The target is an SRPBCC family protein from Staphylococcus chromogenes.

Target sequence: MLMEVQYSKTKTHAIQALTKTYETDIQTLFHYLSTNKGIQQWFPELSFDEDKLYFQLENQTPIAMHIWEYTKPTQIKFEWATGTVEMTLTALSPNETSLHLHESLPQTIEHLGMDFAGWQYKIDALKMLIEKGHMPNQSEFDFKARATQILDILKLK

Starting minibinder: GIEEKIEKARILREKAKKYPDKYLPEGLALLQYLLEIIPDSMKEERKEVRDMLEEALKDLPILLQWPEGYKEADEERERAEQ

Predicted starting complex, target first:
């Protein structure tokens, strides 16, 4: 994975900060992060309606999450599993954009390592989608091994 | 009534501990709906529902591990219980 990841903890939360560069302009990348047509191409369970982000598994009731901050085309921050995910974009050139993802979850969250690993997978998958035109094969990503590595780094169980 | 819906939410919360893909979304949605309809004056009921919602949301990452990841974890749990 060609992604920079920094991990930290507060007294109550675990944090991962991901940085990744995409060969596209900032408006296009923000479209993938902030619109139904964009986000469903790489994160199909998510959708937007008004000031809410919804998570929905097939044939099930959607779960609402608040959008706390939104500044087009540079930033979106939303509620995530009692914590937050914030994505911030910086234009490096007309066709190169940096994404910084800051995820903060309570340390007590069940399966925290899997959630951190899931976002790392999604951010990598988005790069492949944008630059190669297709999603990777999810079955080739070892979420369990990655989650274990993350929990070891954070000294969590 | 409100009390009946709260009891349903408690039941769904317990079922979601074993079968989260089946019961967690319904349980979370019911808890969110309850916070919309329970009056602010019913402080004890609102606190219980809010506490259940916060606890249940801690399990949301299980759903984000995709069906294949969930199936492997569930099979591992069942083997350990035998």
């Amino acid at each position: 994975m060609l992604m920079e990841v920094q991990y930290s903890k507060t007294k109550t939360h675990a944090i991962q900060a991901l940085t990744k560069t995409y060969e596209t302009d900032i408006q296009t990348l923000f479209h993938y992060l902030s619109t139904n047509k964009g986000i469903q191409q790489w994160f199909p369970e998510l959708s937007f309606d008004e000031d809410k982000l919804y998570f929905q598994l097939e044939n099930q009731t959607p779960i609402a999450m608040h959008i706390w901050e939104y500044t087009k085309p540079t930033q979106i921050k939303f509620e995530w599993a009692t914590g937050t995910v914030e994505m911030t974009l910086t234009a490096l050139s007309p066709n190169e954009t940096s994404l910084h993802l800051h995820e903060s979850l309570p340390q007590t969250i069940e399966h925290l390592g899997m959630d951190f690993a899931g976002w790392q997978y999604k951010i990598d998958a988005l790069k492949m989608l944008i630059e190669k035109g297709h999603m990777p094969n999810q079955s080739e990503f070892d979420f369990k091994a990655r989650a274990t590595q993350i929990l070891d780094i954070l000294k969590l169980k | 009534g409100i009390e009946e819906k709260i009891e349903k939410a408690r039941i769904l919360r317990e079922k979601a501990k074993k079968y989260p893909d089946k019961y967690l979304p319904e349980g979370l949605a019911l808890l969110q709906y309850l916070l919309e309809i329970i009056p602010d004056s019913m402080k004890e009921e609102r606190k219980e529902v809010r506490d259940m919602l916060e606890e249940a949301l801690k399990d949301l990452p299980i759903l984000l591990q995709w069906p294949e990841g969930y199936k492997e974890a569930d099979e591992e749990r069942e083997r350990a219980e035998q």

Every structure and binding outcome here is computed; none is measured.

## Candidate 1: L60A

Benchmarked against the starting design, L60A ranks lower for predicted binding. It trims a leucine in the binder's third helix to a methyl side chain. Neither version can be placed reliably on the target, so no particular contact explains the drop. Leu60 stays.

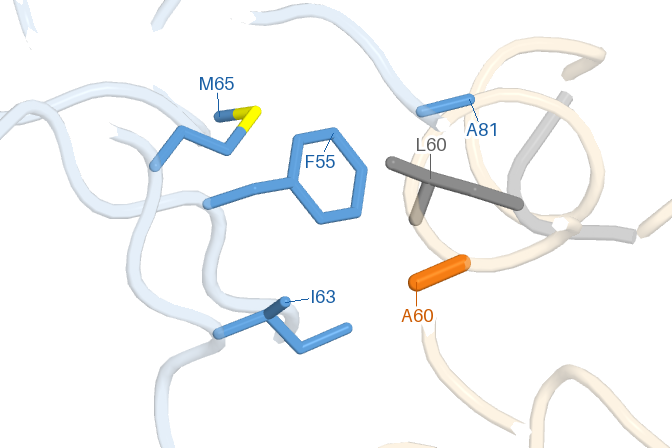
L60A near target Phe55, Ile63, Met65 and Ala81, with the old side chain gray, the new one orange and the target's residues blue. Dashes in these pictures mark polar contacts in a single prediction; the text counts only contacts that most of the models share.

## Candidate 2: W66S

W66S flags a possible loss of predicted affinity. A large aromatic side chain in the loop after the binder's third helix becomes a small polar one. The lost surface may matter, but the binding arrangement is uncertain both before and after. The starting design remains the baseline.

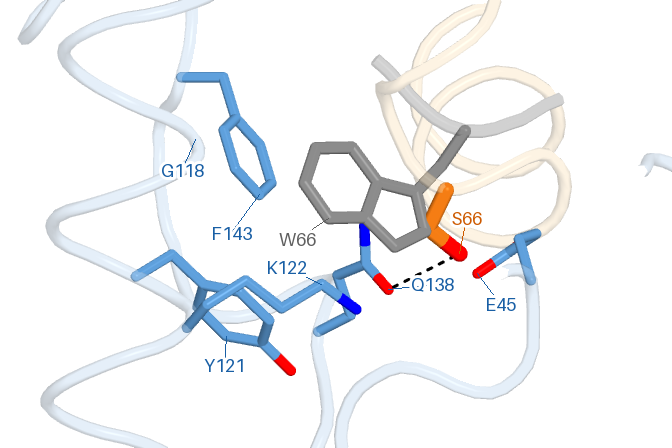
W66S with target residues including Gly118, Tyr121, Lys122 and Phe143.

## Candidate 3: A29K and Q65K

Predicted binding after A29K and Q65K together is tentatively reduced. The pair puts long, positively charged side chains on the binder's second and third helices. With no trustworthy complex and neither mutation tested alone, the loss cannot be assigned to either. Both are dropped.

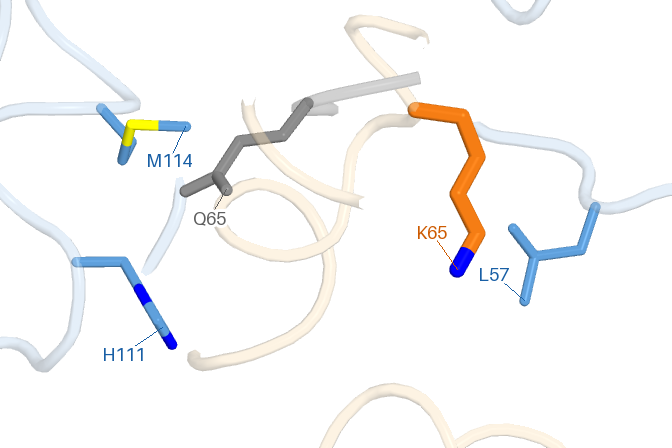
Q65K with target Leu57, His111 and Met114.

## Candidate 4: E54V

Against the baseline, E54V ranks lower for predicted binding. Valine removes a negative charge from the binder's third helix and generally suits a helix less well than glutamate. Either could contribute, though there is no dependable interface to inspect. Glu54 is retained.

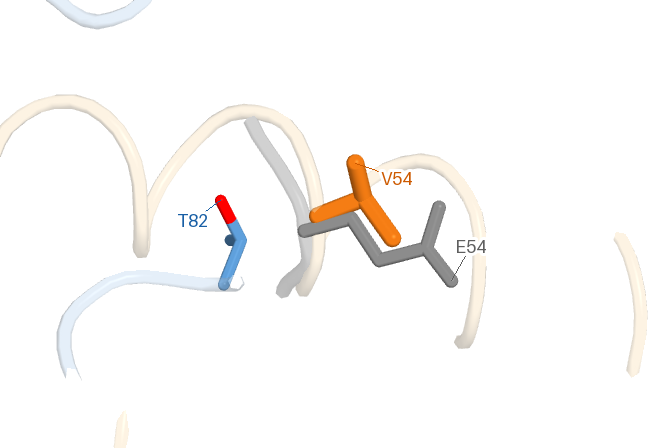
E54V with target Thr82.

## Candidate 5: W66H

W66H flags a possible gain in predicted affinity. The model now places the binder with confidence, and its loop residue His66 rests against Met114 in a target helix. Histidine may offer a useful middle size, more compact than tryptophan but with a ring that serine lacks. This becomes the baseline.

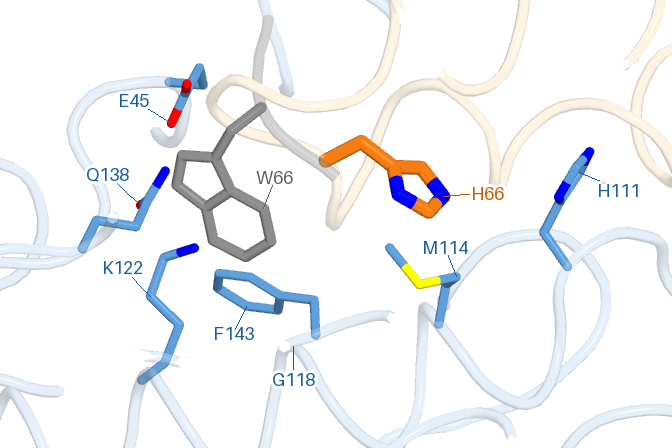
W66H with target residues including His111, Met114, Gly118 and Phe143.

## Candidate 6: L64M

Modelled binding after L64M is tentatively reduced. In the baseline, Leu64 on the binder's third helix lies against Phe55 and Trp80, aromatic residues on the target's strands. Methionine is also hydrophobic, yet in this background the complex becomes uncertain, and the contacts do not say why. Leu64 stays.

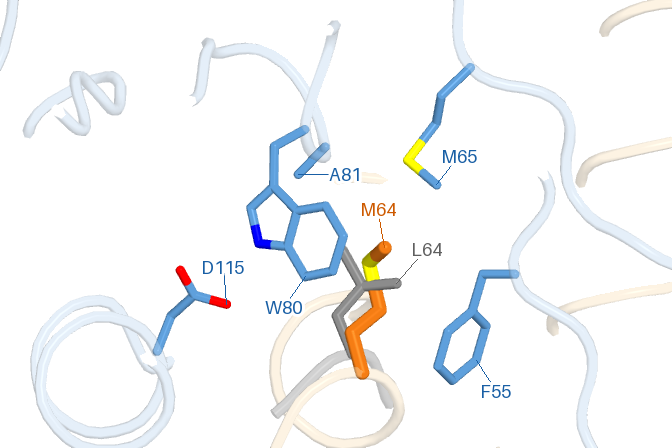
L64M with target Phe55, Met65, Trp80, Ala81 and Asp115.

## Candidate 7: H66Y

Compared with the baseline, H66Y ranks far lower for predicted binding. The binder's histidine meets target Met114, whereas tyrosine leaves the binder without a reliable placement. Taken with the starting tryptophan, this suggests that larger rings fit this loop position poorly. His66 is kept.

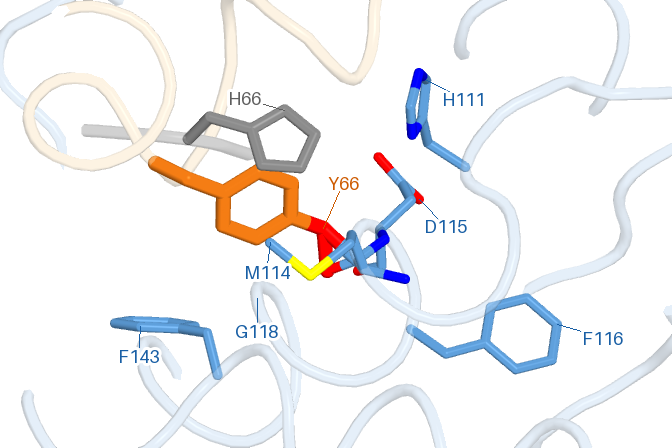
H66Y with target residues including His111, Met114, Asp115 and Phe143.

## Candidate 8: L28W

L28W flags a potentially large loss of predicted affinity. Leu28, on the binder's second helix, makes an aliphatic contact with Ile63 on a target strand. With tryptophan the model no longer settles on a complex, perhaps because the indole is too bulky to lie between helix and strand. The mutation is dropped.

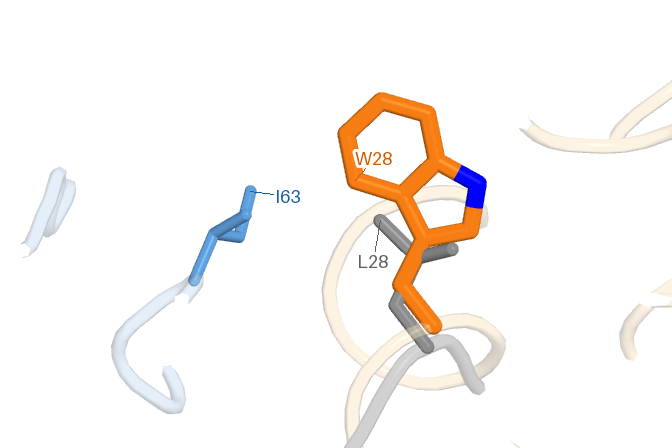
L28W laid onto the earlier design's pose, with target Ile63.

## Candidate 9: L64V

Predicted binding after L64V is tentatively reduced. The binder's Leu64 reaches target Phe55 and Trp80, while the valine version has no well-defined placement. Valine is shorter and branches close to the backbone, so it may fall short of those rings or sit less comfortably in the third helix. The baseline is unchanged.

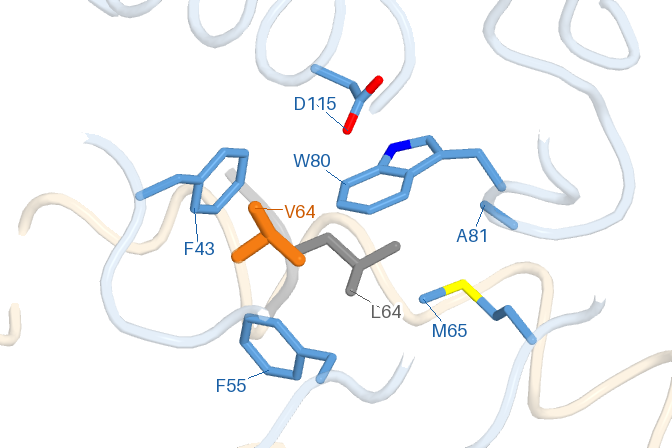
L64V with target residues including Phe55, Met65 and Trp80.

## Candidate 10: D59R

Benchmarked against the baseline, D59R ranks higher for predicted binding. This position on the binder's third helix only grazes Glu110 in a target loop, with either side chain. Replacing a negative charge with a positive one beside that glutamate plausibly improves the electrostatics, although no salt bridge appears. D59R is carried forward alongside W66H.

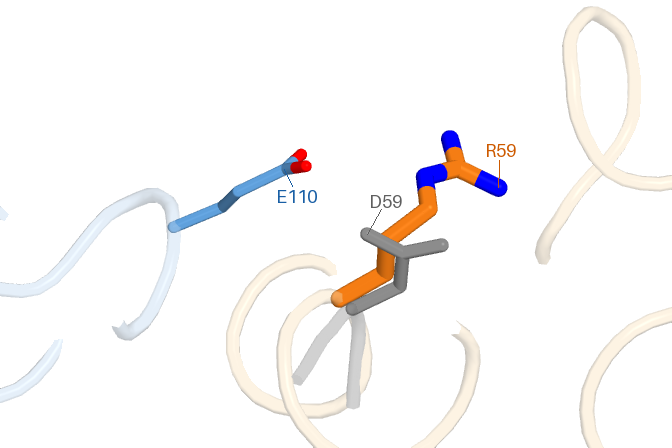
D59R with target Glu110.

## Candidate 11: R59P

R59P flags a possible steep fall in predicted affinity. The binder's Arg59 merely brushes target Glu110, yet with proline the whole placement becomes uncertain. Besides removing the charge, proline restricts the backbone and lacks the amide hydrogen used in helical bonding, so it may distort the third helix. Arg59 stays.

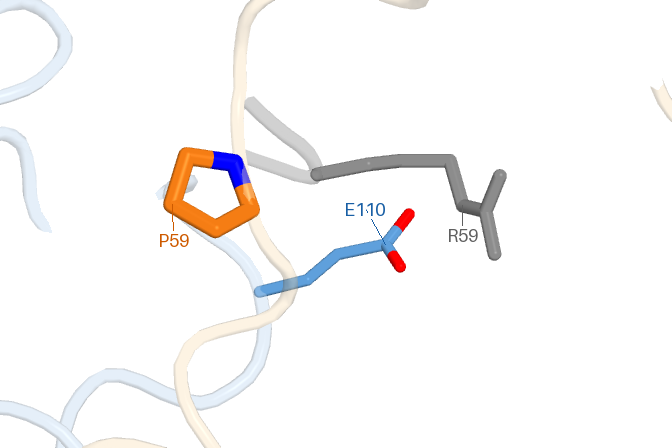
R59P laid onto the earlier design's pose, with target Glu110.

## Candidate 12: D21Y and I62A

Predicted binding after D21Y and I62A is tentatively improved, by a wide margin. On the binder's second helix, Asp21 only skims target loop residues Leu57 and Gln60, whereas Tyr21 settles against that leucine, a natural partner for an aromatic ring. On the third helix, Ala62 keeps the contact that Ile62 makes with target His111.

Elsewhere, binder Ala29 takes over from Pro25 against target Thr61, binder Lys58 meets target Thr108, and binder His66 gains a hydrogen bond to the backbone of target Met114. Adding bulk in one place and removing it in another may let the binder seat better, but neither mutation can be credited separately. Both enter the baseline.

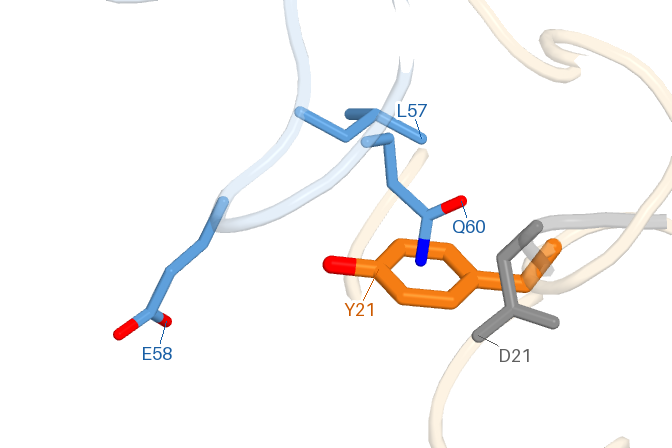
D21Y with target Leu57, Glu58 and Gln60.

## Candidate 13: L64M

Against the current baseline, L64M ranks higher for predicted binding. Binder Met64 keeps leucine's contacts with target Phe55 and Trp80 and also reaches target Met65. Next door, binder Gln65 gives up its packing against target Trp80 and gains a hydrogen bond to target Asp115.

The same mutation loses ground in candidate 6, before D59R, D21Y and I62A are present. Those changes may position the helix so that a longer, flexible side chain can use this hydrophobic patch. A substitution's value depends on its background, and here L64M is kept.

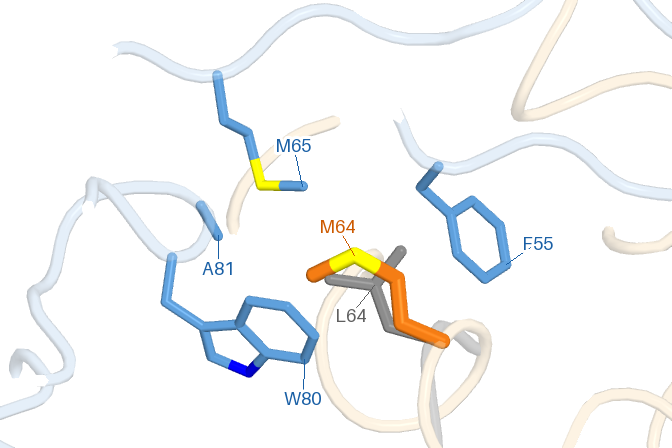
L64M with target Phe55, Met65, Trp80 and Ala81.

## Candidate 14: Q65F

Q65F flags a potentially large loss of predicted affinity. Gln65, at the end of the binder's third helix, nestles against target Phe43, Asp115, Gly118 and Trp119 and hydrogen-bonds to Asp115 and Lys122. Phenylalanine touches all of these, plus target Trp80, but can form neither bond.

Binder Lys58 picks up target Ile109, but binder Leu60 leaves target Ala81, and binder His66 loses its bond to the target's Met114 backbone. Extra hydrophobic contact apparently cannot make up for taking a polar partner away from charged groups. Gln65 stays.

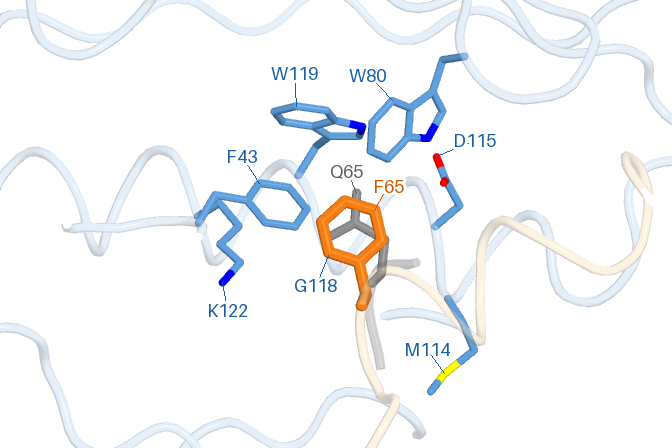
Q65F with target residues including Phe43, Trp80, Asp115, Trp119 and Lys122.

## Candidate 15: H66G

Modelled binding after H66G is tentatively reduced, and sharply. Binder His66 lies against target Met114 and Phe143 and hydrogen-bonds to the Met114 backbone; glycine holds no lasting contact. The neighboring binder Gln65 also loses its packing with target Phe43 and Trp119 and its bond to Lys122. Histidine therefore seems to anchor the loop and steady its neighbor, and it is retained.

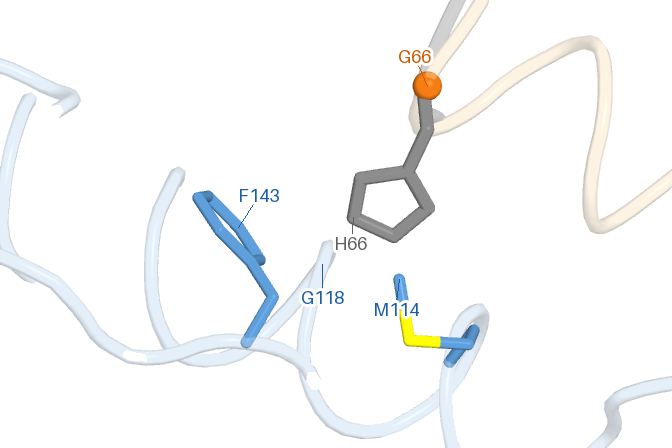
H66G with target Met114, Gly118 and Phe143.

## Candidate 16: L57H

Compared with the baseline, L57H ranks about equally for predicted binding. Leucine and histidine at this position on the binder's third helix both rest against target loop residues Ala81 and Thr82. The site seems to accept either medium-sized side chain despite their different polarity. With no clear gain, the binder keeps Leu57.

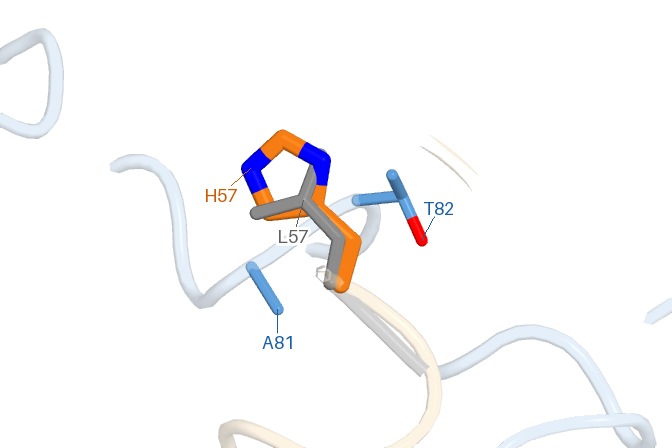
L57H with target Ala81 and Thr82.

## What the predictions favor

The best design of the series carries D21Y, D59R, I62A, L64M and W66H. It ranks far above the start for predicted binding, and its interface is modelled with confidence.

Final minibinder: GIEEKIEKARILREKAKKYPYKYLPEGLALLQYLLEIIPDSMKEERKEVRDMLEEALKRLPALMQHPEGYKEADEERERAEQ

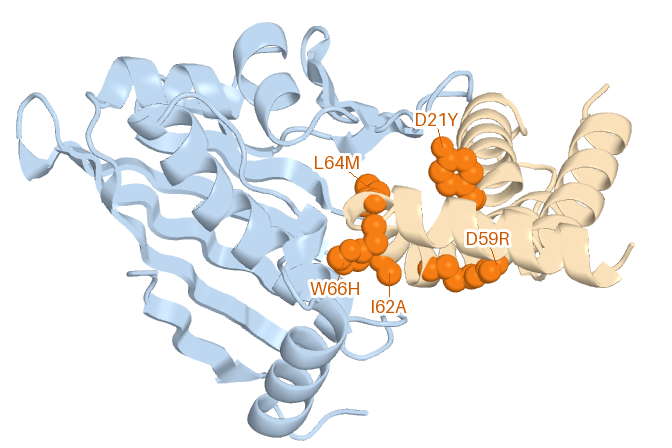
The whole final complex, with the target pale blue, the binder pale orange and the side chains that differ from the start as orange spheres.

The predictions favor an interface centered on the end of the binder's third helix and the loop after it. Position 64 suits a hydrophobic side chain that reaches target Phe55, Met65 and Trp80, with methionine preferred only once the other retained mutations are present. Position 65 suits glutamine, whose amide can hydrogen-bond to both Asp115 and Lys122 of the target. Position 66 suits histidine, which combines packing against target Met114 and Phe143 with a backbone hydrogen bond.

Around that center, the favored binder keeps Leu28 against target Ile63 and Leu60 against target Ile63 and Ala81, and has arginine at 59 beside target Glu110. Binder Tyr21 and Ala62, facing target Leu57 and His111 respectively, are supported as a pair. Binder position 57 accepts leucine or histidine.

In the binder, the predictions argue against tryptophan at 28, valine at 54 or 64, proline at 59, alanine at 60, and paired lysines at 29 and 65. They also disfavor trading the hydrogen bonds of Gln65 for aromatic bulk, or replacing His66 with either a larger ring or a very small residue.